Biochemist: A tyrosine on a target strand, offering both an aromatic ring and a hydroxyl beside a hydrophobic patch, marks this site. The target is a bacterial PD-(D/E)XK nuclease domain-containing protein, and the binder is a nanobody.

The target sequence is: MDVKAEELTNLGRSDLVIDFDERIYLFEIKVDKSAIDAINQIKEKKYYEKYKGKEIYIIGINIDSEKRNIDDYIIEKI

The starting nanobody is: DVQLQASGGGSVQAGGSLRLSCVASQNLSGMAAVGWYRQVPGSQRERVALIIVLLIDYAGSVEGRFTISRDNAKNSIYLQMNNLKPEDSAVYYCRATTTRDYWGQGTQVTVSS

A model of the two together, with the target as the first chain:
Amino acid sequence: MDVKAEELTNLGRSDLVIDFDERIYLFEIKVDKSAIDAINQIKEKKYYEKYKGKEIYIIGINIDSEKRNIDDYIIEKI
Amino acid sequence: DVQLQASGGGSVQAGGSLRLSCVASQNLSGMAAVGWYRQVPGSQRERVALIIVLLIDYAGSVEGRFTISRDNAKNSIYLQMNNLKPEDSAVYYCRATTTRDYWGQGTQVTVSS
């Protein structure tokens, strides 16, 4: 299933937390900004605190709105 | 340390197909992101296809022709390339990411007109 830039933006604003293979993957998606901006927001807001006790990865994604694909991503373990 | 071994490249005529494989030395199930990139001499390496957990993204130039997949049971990442064009000629590199990036050694794809 291919996910378009617009779909990622909508998904990331509301429900993009994935529990997969005993890990929590928490996404933040930016458009025409940067993956580091996304990571910094996750850390400032501490969206992951309610999953304390699990193995947590945070994923920042930036989308290029003109190319409509992923420009960059950063993955960090909490 | 993870090592990635890319294979499946070769020479093919335009319109043909190839399937690239990338085998990891360790369990891929811990890799949140996997992908394929390509590079021609003198140019920057470009993103071709990515899987980030459940999200899949393709470069516009290959959308509809290439399909990325992963098989964690076989520690393998694949790129099915259909309807190949001369501009697809490049060295293809697989990538897998946990908190570190790991890269394969590359496999050459040559498409003749």

How do they meet?

Structural biologist: Every structure and binding outcome here comes from computation rather than measurement. Numbering runs sequentially along each chain, with no antibody scheme.

Your tyrosine is target Tyr73. Binder Ala33 and Leu50 rest against it, while Arg95 and Thr97 in the binder's CDR3 loop hydrogen-bond to it. In CDR2, binder residues Ile52 through Leu55 cover a patch that includes target Ile18, Tyr25, Phe27 and Ile59. Binder Ile56 pairs its backbone with that of target Val3, and binder Asp57 hydrogen-bonds to the backbone of target Ile70. We compare each design with the best so far, the reference, beginning with this one.

Biochemist: Does A32P/L54F/T98N leave predicted binding unchanged?

Structural biologist: Yes, roughly, so the reference stays. Binder Leu54 touches target Ile18, whereas Phe54 also reaches Met1, Val3, Leu16 and Phe27. Binder Pro32 adds target Ile75, but binder Val53 loses target Ile18. The broader contact brings no net gain.

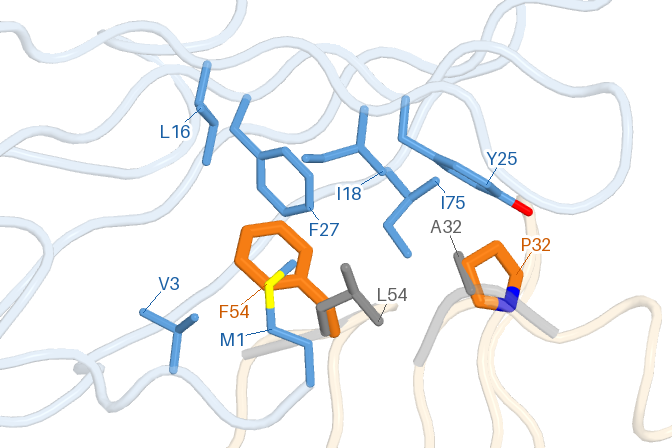
Binder swaps L54F and A32P near target Val3, Ile18, Tyr25, Phe27 and Ile75, with old side chains gray, new ones orange and target residues blue. Only one of the repeated predictions is pictured each time, with dashes for its possible hydrogen bonds; the description keeps to bonds found in a majority of the models.

Biochemist: Which way does predicted affinity move with G30D/L54I/I56T?

Structural biologist: Upward, and this becomes the reference. Binder Gly30 only grazes target Arg23, while Asp30 forms a salt bridge with it. Binder Ile54 keeps target Ile18 and adds packing and a backbone hydrogen bond with Val3. Binder Thr56 retains its backbone pairing and meets target Asp2, plausibly a better neighbour for a polar side chain. Any of these swaps could contribute.

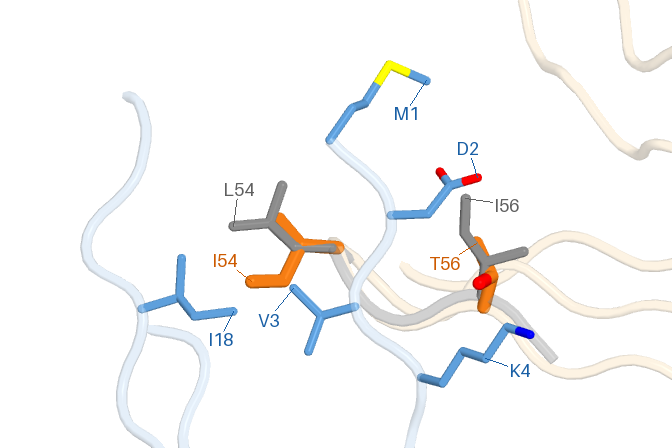
Binder swaps L54I and I56T beside target Asp2, Val3 and Ile18.

Biochemist: Tell me whether predicted binding rises after D57E.

Structural biologist: No, it falls sharply. Binder Asp57 sits against target Asn69 and Ile70 and bonds to the latter's backbone. With glutamate, the nanobody has no reliable placement, so there are no new contacts to read. Since the charge is the same, I suspect the extra methylene fits poorly.

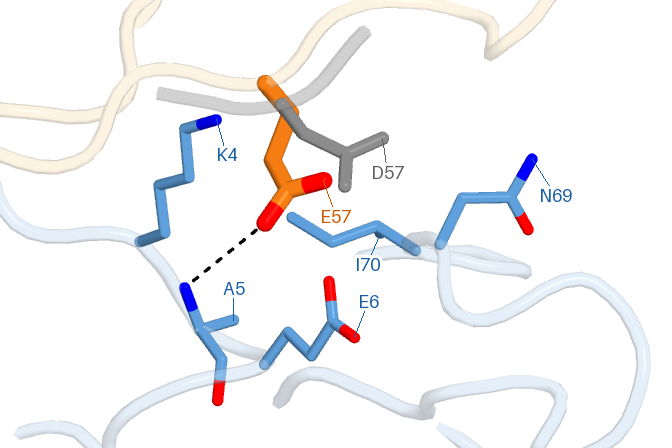
Binder swap D57E with target Ala5, Asn69 and Ile70.

Biochemist: Is modelled binding unchanged by I52S/T56N/T98S?

Structural biologist: No, it drops a long way, and the pose is too uncertain to interpret. Binder Ile52 normally nestles among target Phe27, Ile59, Ile61 and Tyr73. A small, polar serine would probably leave that hydrophobic surface poorly covered, although the other swaps may share the blame.

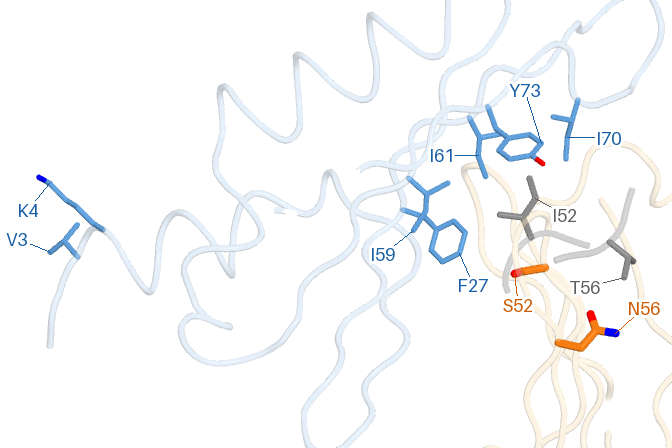
Binder swaps I52S and T56N with target Val3, Phe27, Ile59, Ile61 and Tyr73.

Biochemist: In which direction does L50Y take computed affinity?

Structural biologist: Downward. Binder Leu50 lies against target Ile70 and Tyr73. With Tyr50 the nanobody sits differently, and the new side chain meets target Phe20 and hydrogen-bonds to Arg23 and Tyr25. The ring may be too bulky for the original spot.

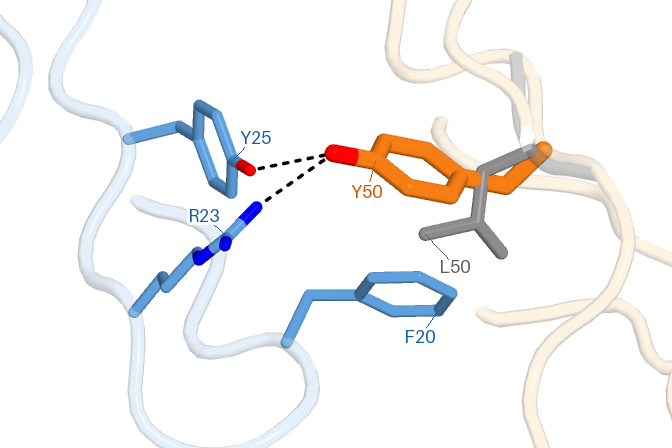
Binder swap L50Y near target Phe20, Arg23 and Tyr25, with the reference overlaid on this design's pose.

Biochemist: Does predicted binding rise after T97N?

Structural biologist: Yes, greatly, making this the reference. Binder Asn97 keeps threonine's hydrogen bond and packing with target Tyr73 but lets go of Ile75, and binder Thr98 settles against target Tyr57. Other contacts disappear, including binder Arg47's hydrogen bond to target Asn69 and binder Leu50's contact with target Ile70. The amide may suit the tyrosine's hydroxyl better, but the contacts don't explain so large a gain.

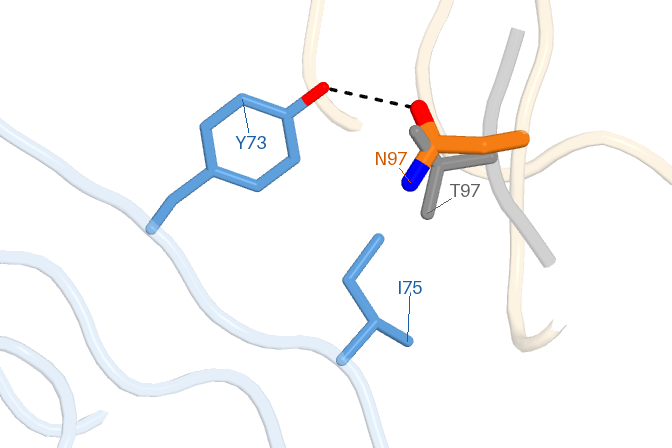
Binder swap T97N beside target Tyr73 and Ile75.

Biochemist: Does L55I/D57E/T98N leave expected binding where it is?

Structural biologist: No, it goes down. Replacing binder Leu55 with isoleucine trades target Val3 for Leu8 while keeping Ala5 and Phe27. Binder Glu57 preserves the bond to target Ile70 here, but binder Asn98 only skims target Tyr57, where threonine packs. This design alone can't separate their effects.

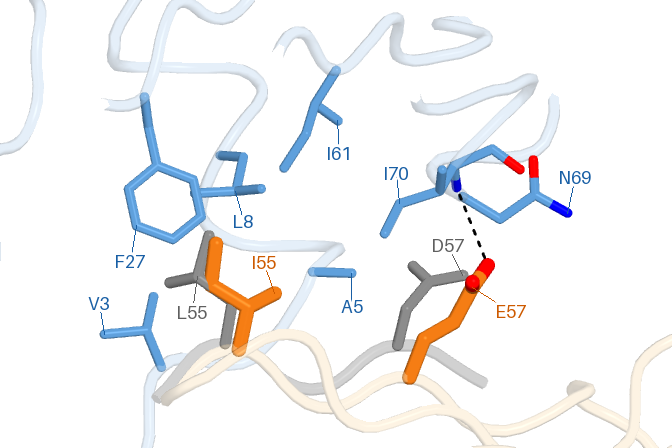
Binder swaps L55I and D57E among target Ala5, Leu8, Phe27, Asn69 and Ile70.

Biochemist: Where does predicted affinity go with D57E alone on the current reference?

Structural biologist: Steeply downward. Binder Glu57 still touches target Asn69 and Ile70, but the hydrogen bond to the Ile70 backbone is gone. A backbone partner has little freedom to adjust, so aspartate's shorter reach probably places the carboxylate more comfortably.

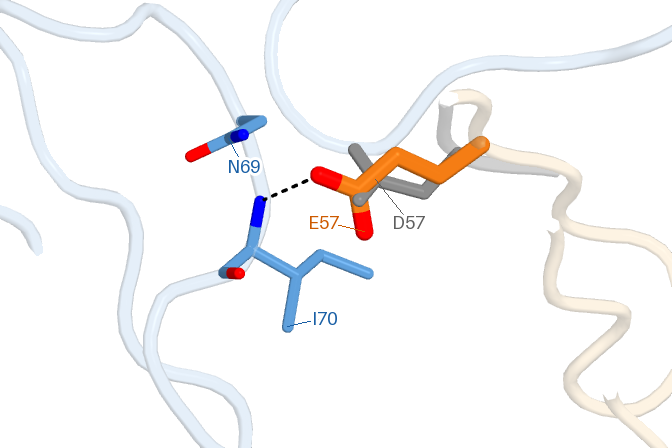
Binder swap D57E beside target Asn69 and Ile70.

Biochemist: Can you say whether modelled binding rises after I54K/Y58L/R95Y?

Structural biologist: It falls heavily, and the pose changes. Binder position 54 leaves target Ile18, its lysine now bonding to target Tyr73. Binder Arg95's hydrogen bond to that tyrosine is lost, and Tyr95 finds no lasting partner. Putting charge on the hydrophobic patch and removing that bond are both plausible costs.

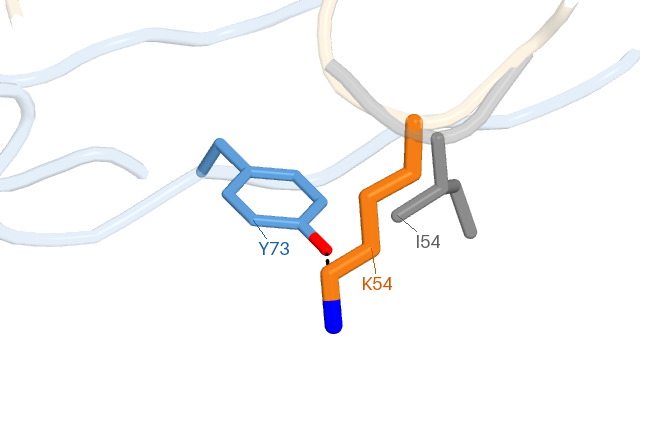
Binder swap I54K near target Tyr73, with the reference overlaid on this design's pose.

Biochemist: Does predicted binding stay the same with A32P/L55I/D101A?

Structural biologist: No, it goes up, and these swaps enter the reference. Binder Ala32 touches target Tyr25, while proline's ring also reaches Tyr57 and Ile75. Binder Ile55 again exchanges target Val3 for Leu8. New hydrogen bonds join binder Thr56 to the backbone of target Ala5, and binder Thr99 to that of target Ile75. Binder Ala101, like the aspartate before it, has no stable contact. Fuller packing and backbone pairing may explain the gain, but the credit belongs to the combination.

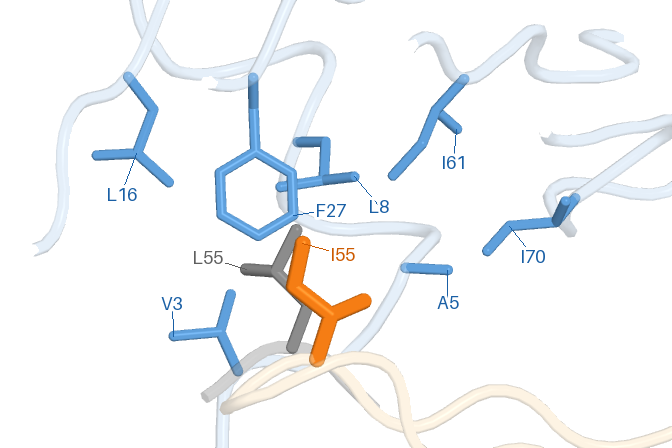
Binder swap L55I among target Val3, Ala5, Leu8 and Phe27.

Biochemist: Which way does computed affinity shift with T56S?

Structural biologist: It essentially stays put, and the reference keeps threonine. Either binder residue makes backbone hydrogen bonds with target Val3 and Ala5, which suggests that threonine's methyl matters little.

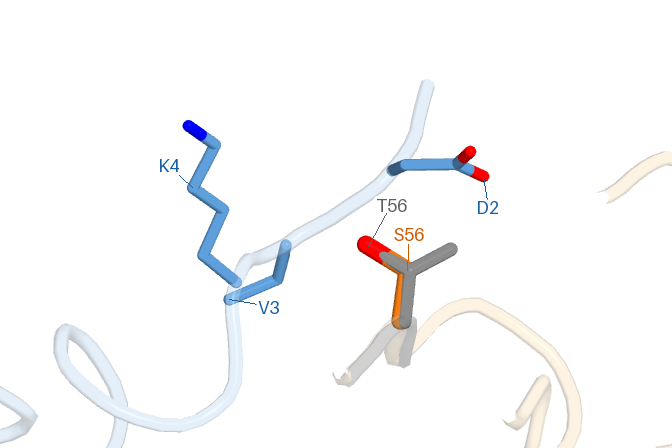
Binder swap T56S beside target Asp2, Val3 and Lys4.

Biochemist: Is binding predicted to rise after D30L/I52P/N97H?

Structural biologist: No, it falls, with the nanobody repositioned. Binder Leu30 cannot make the salt bridge to target Arg23. Binder Pro52 touches target Tyr25 instead of the cluster around Phe27, and binder His97 lies by target Leu16 and Ile18 instead of Tyr73. Several anchors change together, so none can be singled out.

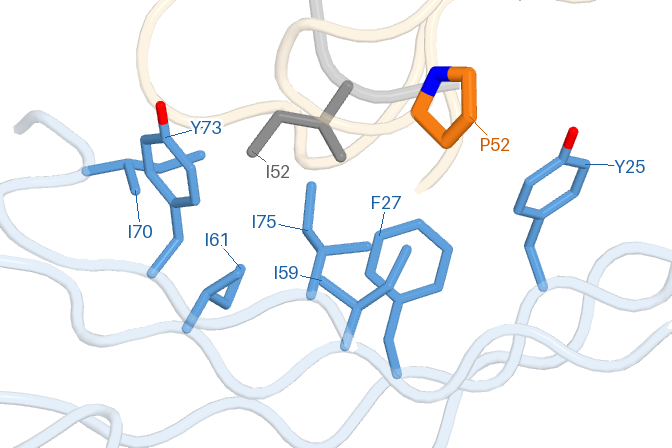
Binder swap I52P with target Tyr25, Phe27, Ile59, Ile61 and Tyr73.

Biochemist: Does D30Q/I55L/R95W leave modelled binding unchanged?

Structural biologist: No, it declines, again in an altered pose. Binder Gln30 moves to target Arg68 and Asn69, binder Leu55 to target Tyr57 and Ile75, and binder Trp95 to target Ile18. Earlier references accommodate Leu55, so I would sooner suspect losing the salt bridge to target Arg23 or the arginine's bond to target Tyr73.

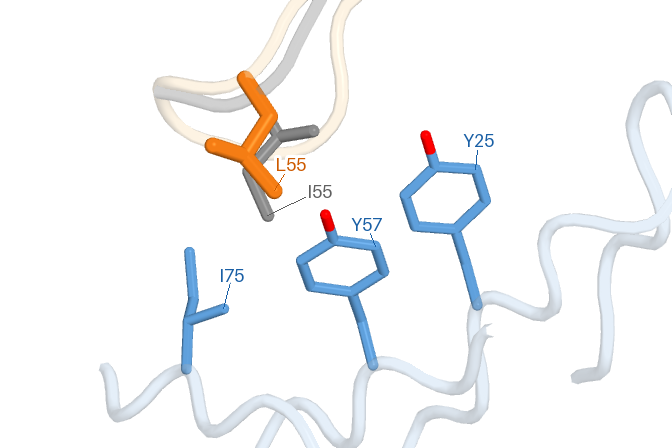
Binder swap I55L near target Tyr25, Tyr57 and Ile75, with the reference overlaid on this design's pose.

Biochemist: What direction does predicted affinity take with M31F/T98N/R100N?

Structural biologist: Upward, so this is now the reference. Binder positions 31 and 100 have no persistent target contact before or after, and binder position 98 still just brushes target Tyr57 and Ile75. Binder Thr99 even loses its bond to target Ile75. The contacts don't account for the improvement.

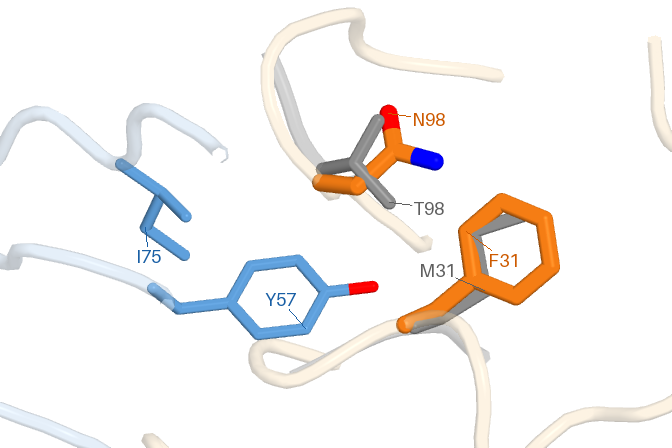
Binder swaps T98N and M31F with target Tyr57 and Ile75.

Biochemist: Tell me whether computed binding rises after L50W.

Structural biologist: No, it falls a great deal. Binder Leu50 rests on target Tyr73, whereas Trp50 meets target Phe20 in a different arrangement. As with tyrosine, a large aromatic seems not to fit leucine's space.

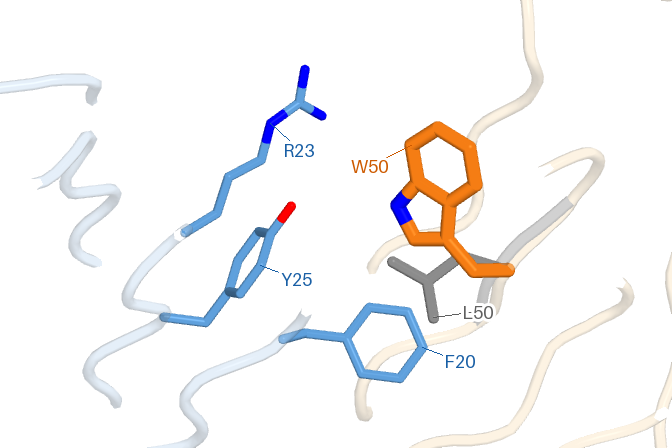
Binder swap L50W near target Phe20, Arg23 and Tyr25, with the reference overlaid on this design's pose.

Biochemist: Is predicted binding unaffected by T56I/N97Q/N100R?

Structural biologist: No, it is much weaker. Binder Ile56 keeps the backbone pairing but loses threonine's hydrogen bond to target Asp2. Binder Gln97 still bonds to target Tyr73, yet binder Ala33 slips off that ring and binder Ile52 off target Ile61. Binder Glu63 also comes near the like-charged target Glu6. The cost may be spread over several small disturbances.

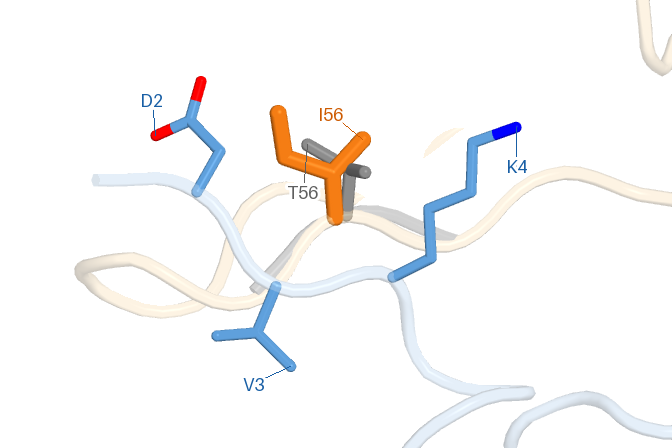
Binder swap T56I beside target Asp2, Val3 and Lys4.

Biochemist: Where does A33V/I54P/T56I move expected affinity?

Structural biologist: Downward. Binder Val33 still touches target Tyr73, and binder Pro54 keeps the backbone bond to target Val3 while trading its packing there for Phe27. Binder Ile56 again lacks the hydrogen bond to target Asp2, and binder Thr99 loses its bond to the backbone of target Lys77. Both losses also occur in the previous design, but neither design isolates T56I.

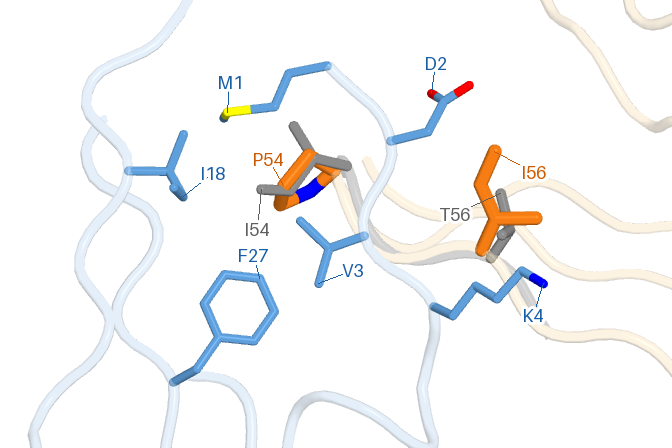
Binder swaps I54P and T56I with target Asp2, Val3, Ile18 and Phe27.

Biochemist: Does modelled binding rise after V53F/T56V/D57I?

Structural biologist: No, it plunges, and no trustworthy pose emerges. In the reference, binder Val53 fits against target Tyr25 and Phe27, where phenylalanine might crowd. The other swaps remove polar side chains at positions that hydrogen-bond to target Asp2 and Ile70. These remain possible causes only.

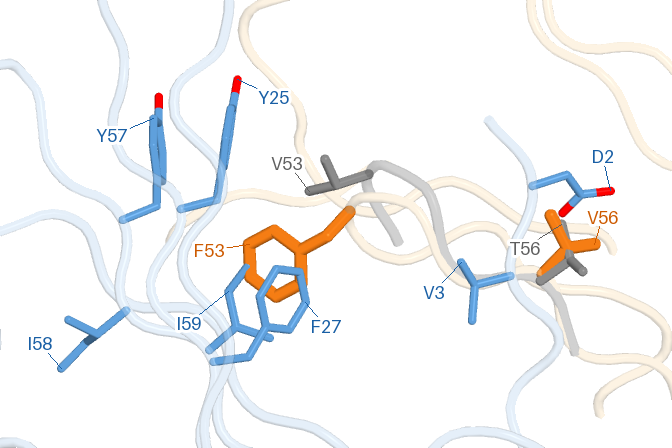
Binder swaps V53F and T56V, laid onto the reference pose, near target Asp2, Val3, Tyr25 and Phe27.

Biochemist: Does L50Y leave predicted binding unchanged on this reference?

Structural biologist: No, it goes far down. Binder Leu50's contact with target Tyr73 gives way to a shifted pose, with binder Tyr50 against target Phe20 and bonded to Arg23 and Tyr25. Those hydrogen bonds apparently cannot make up for the original fit.

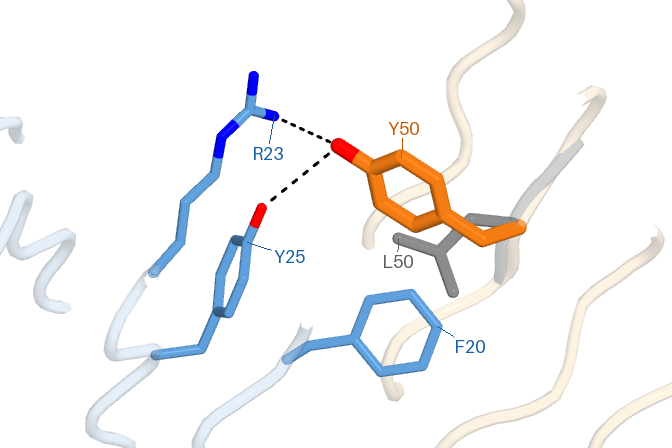
Binder swap L50Y beside target Phe20, Arg23 and Tyr25, with the reference overlaid on this design's pose.

Biochemist: Which design comes out best overall?

Structural biologist: The reference carrying G30D/M31F/A32P/L54I/L55I/I56T/T97N/T98N/R100N/D101A. It is predicted to bind far better than the start, and its interface is modelled with confidence.

Its sequence is: DVQLQASGGGSVQAGGSLRLSCVASQNLSDFPAVGWYRQVPGSQRERVALIIVIITDYAGSVEGRFTISRDNAKNSIYLQMNNLKPEDSAVYYCRANNTNAYWGQGTQVTVSS

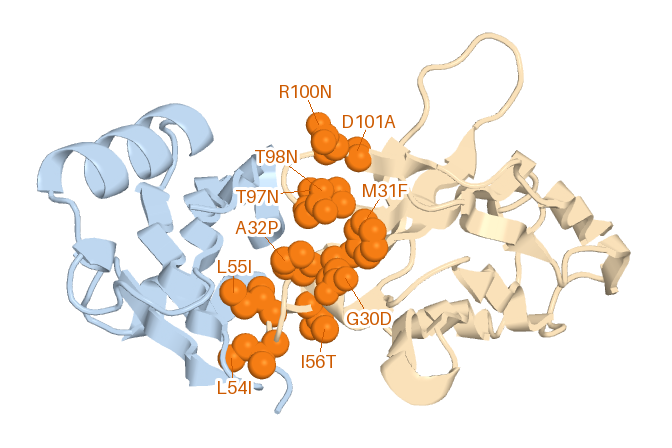
The whole final complex, with the target pale blue, the binder pale orange and side chains that differ from the start as orange spheres.

Biochemist: So what does this target want from a binder?

Structural biologist: The predictions favor aliphatic side chains at binder positions 52 to 55, covering the patch around target Phe27, with backbone pairing to target Val3 and Ala5. A small hydroxyl residue, threonine or serine, suits binder position 56, and aspartate suits 57, facing the backbone of target Ile70. Around target Tyr73, they favor binder Leu50 for packing and Arg95 and Asn97 for hydrogen bonds, with Asn97 the one gain traced to a single swap. Binder Asp30 opposite target Arg23, and binder Pro32 against target Tyr25, Tyr57 and Ile75, have support only in combinations.

They disfavor large aromatics at binder position 50 and even the conservative glutamate at 57. Less certainly, because those swaps come in groups, they argue against serine or proline at 52, lysine at 54, and giving up the binder's polar contacts at 30, 56 and 95.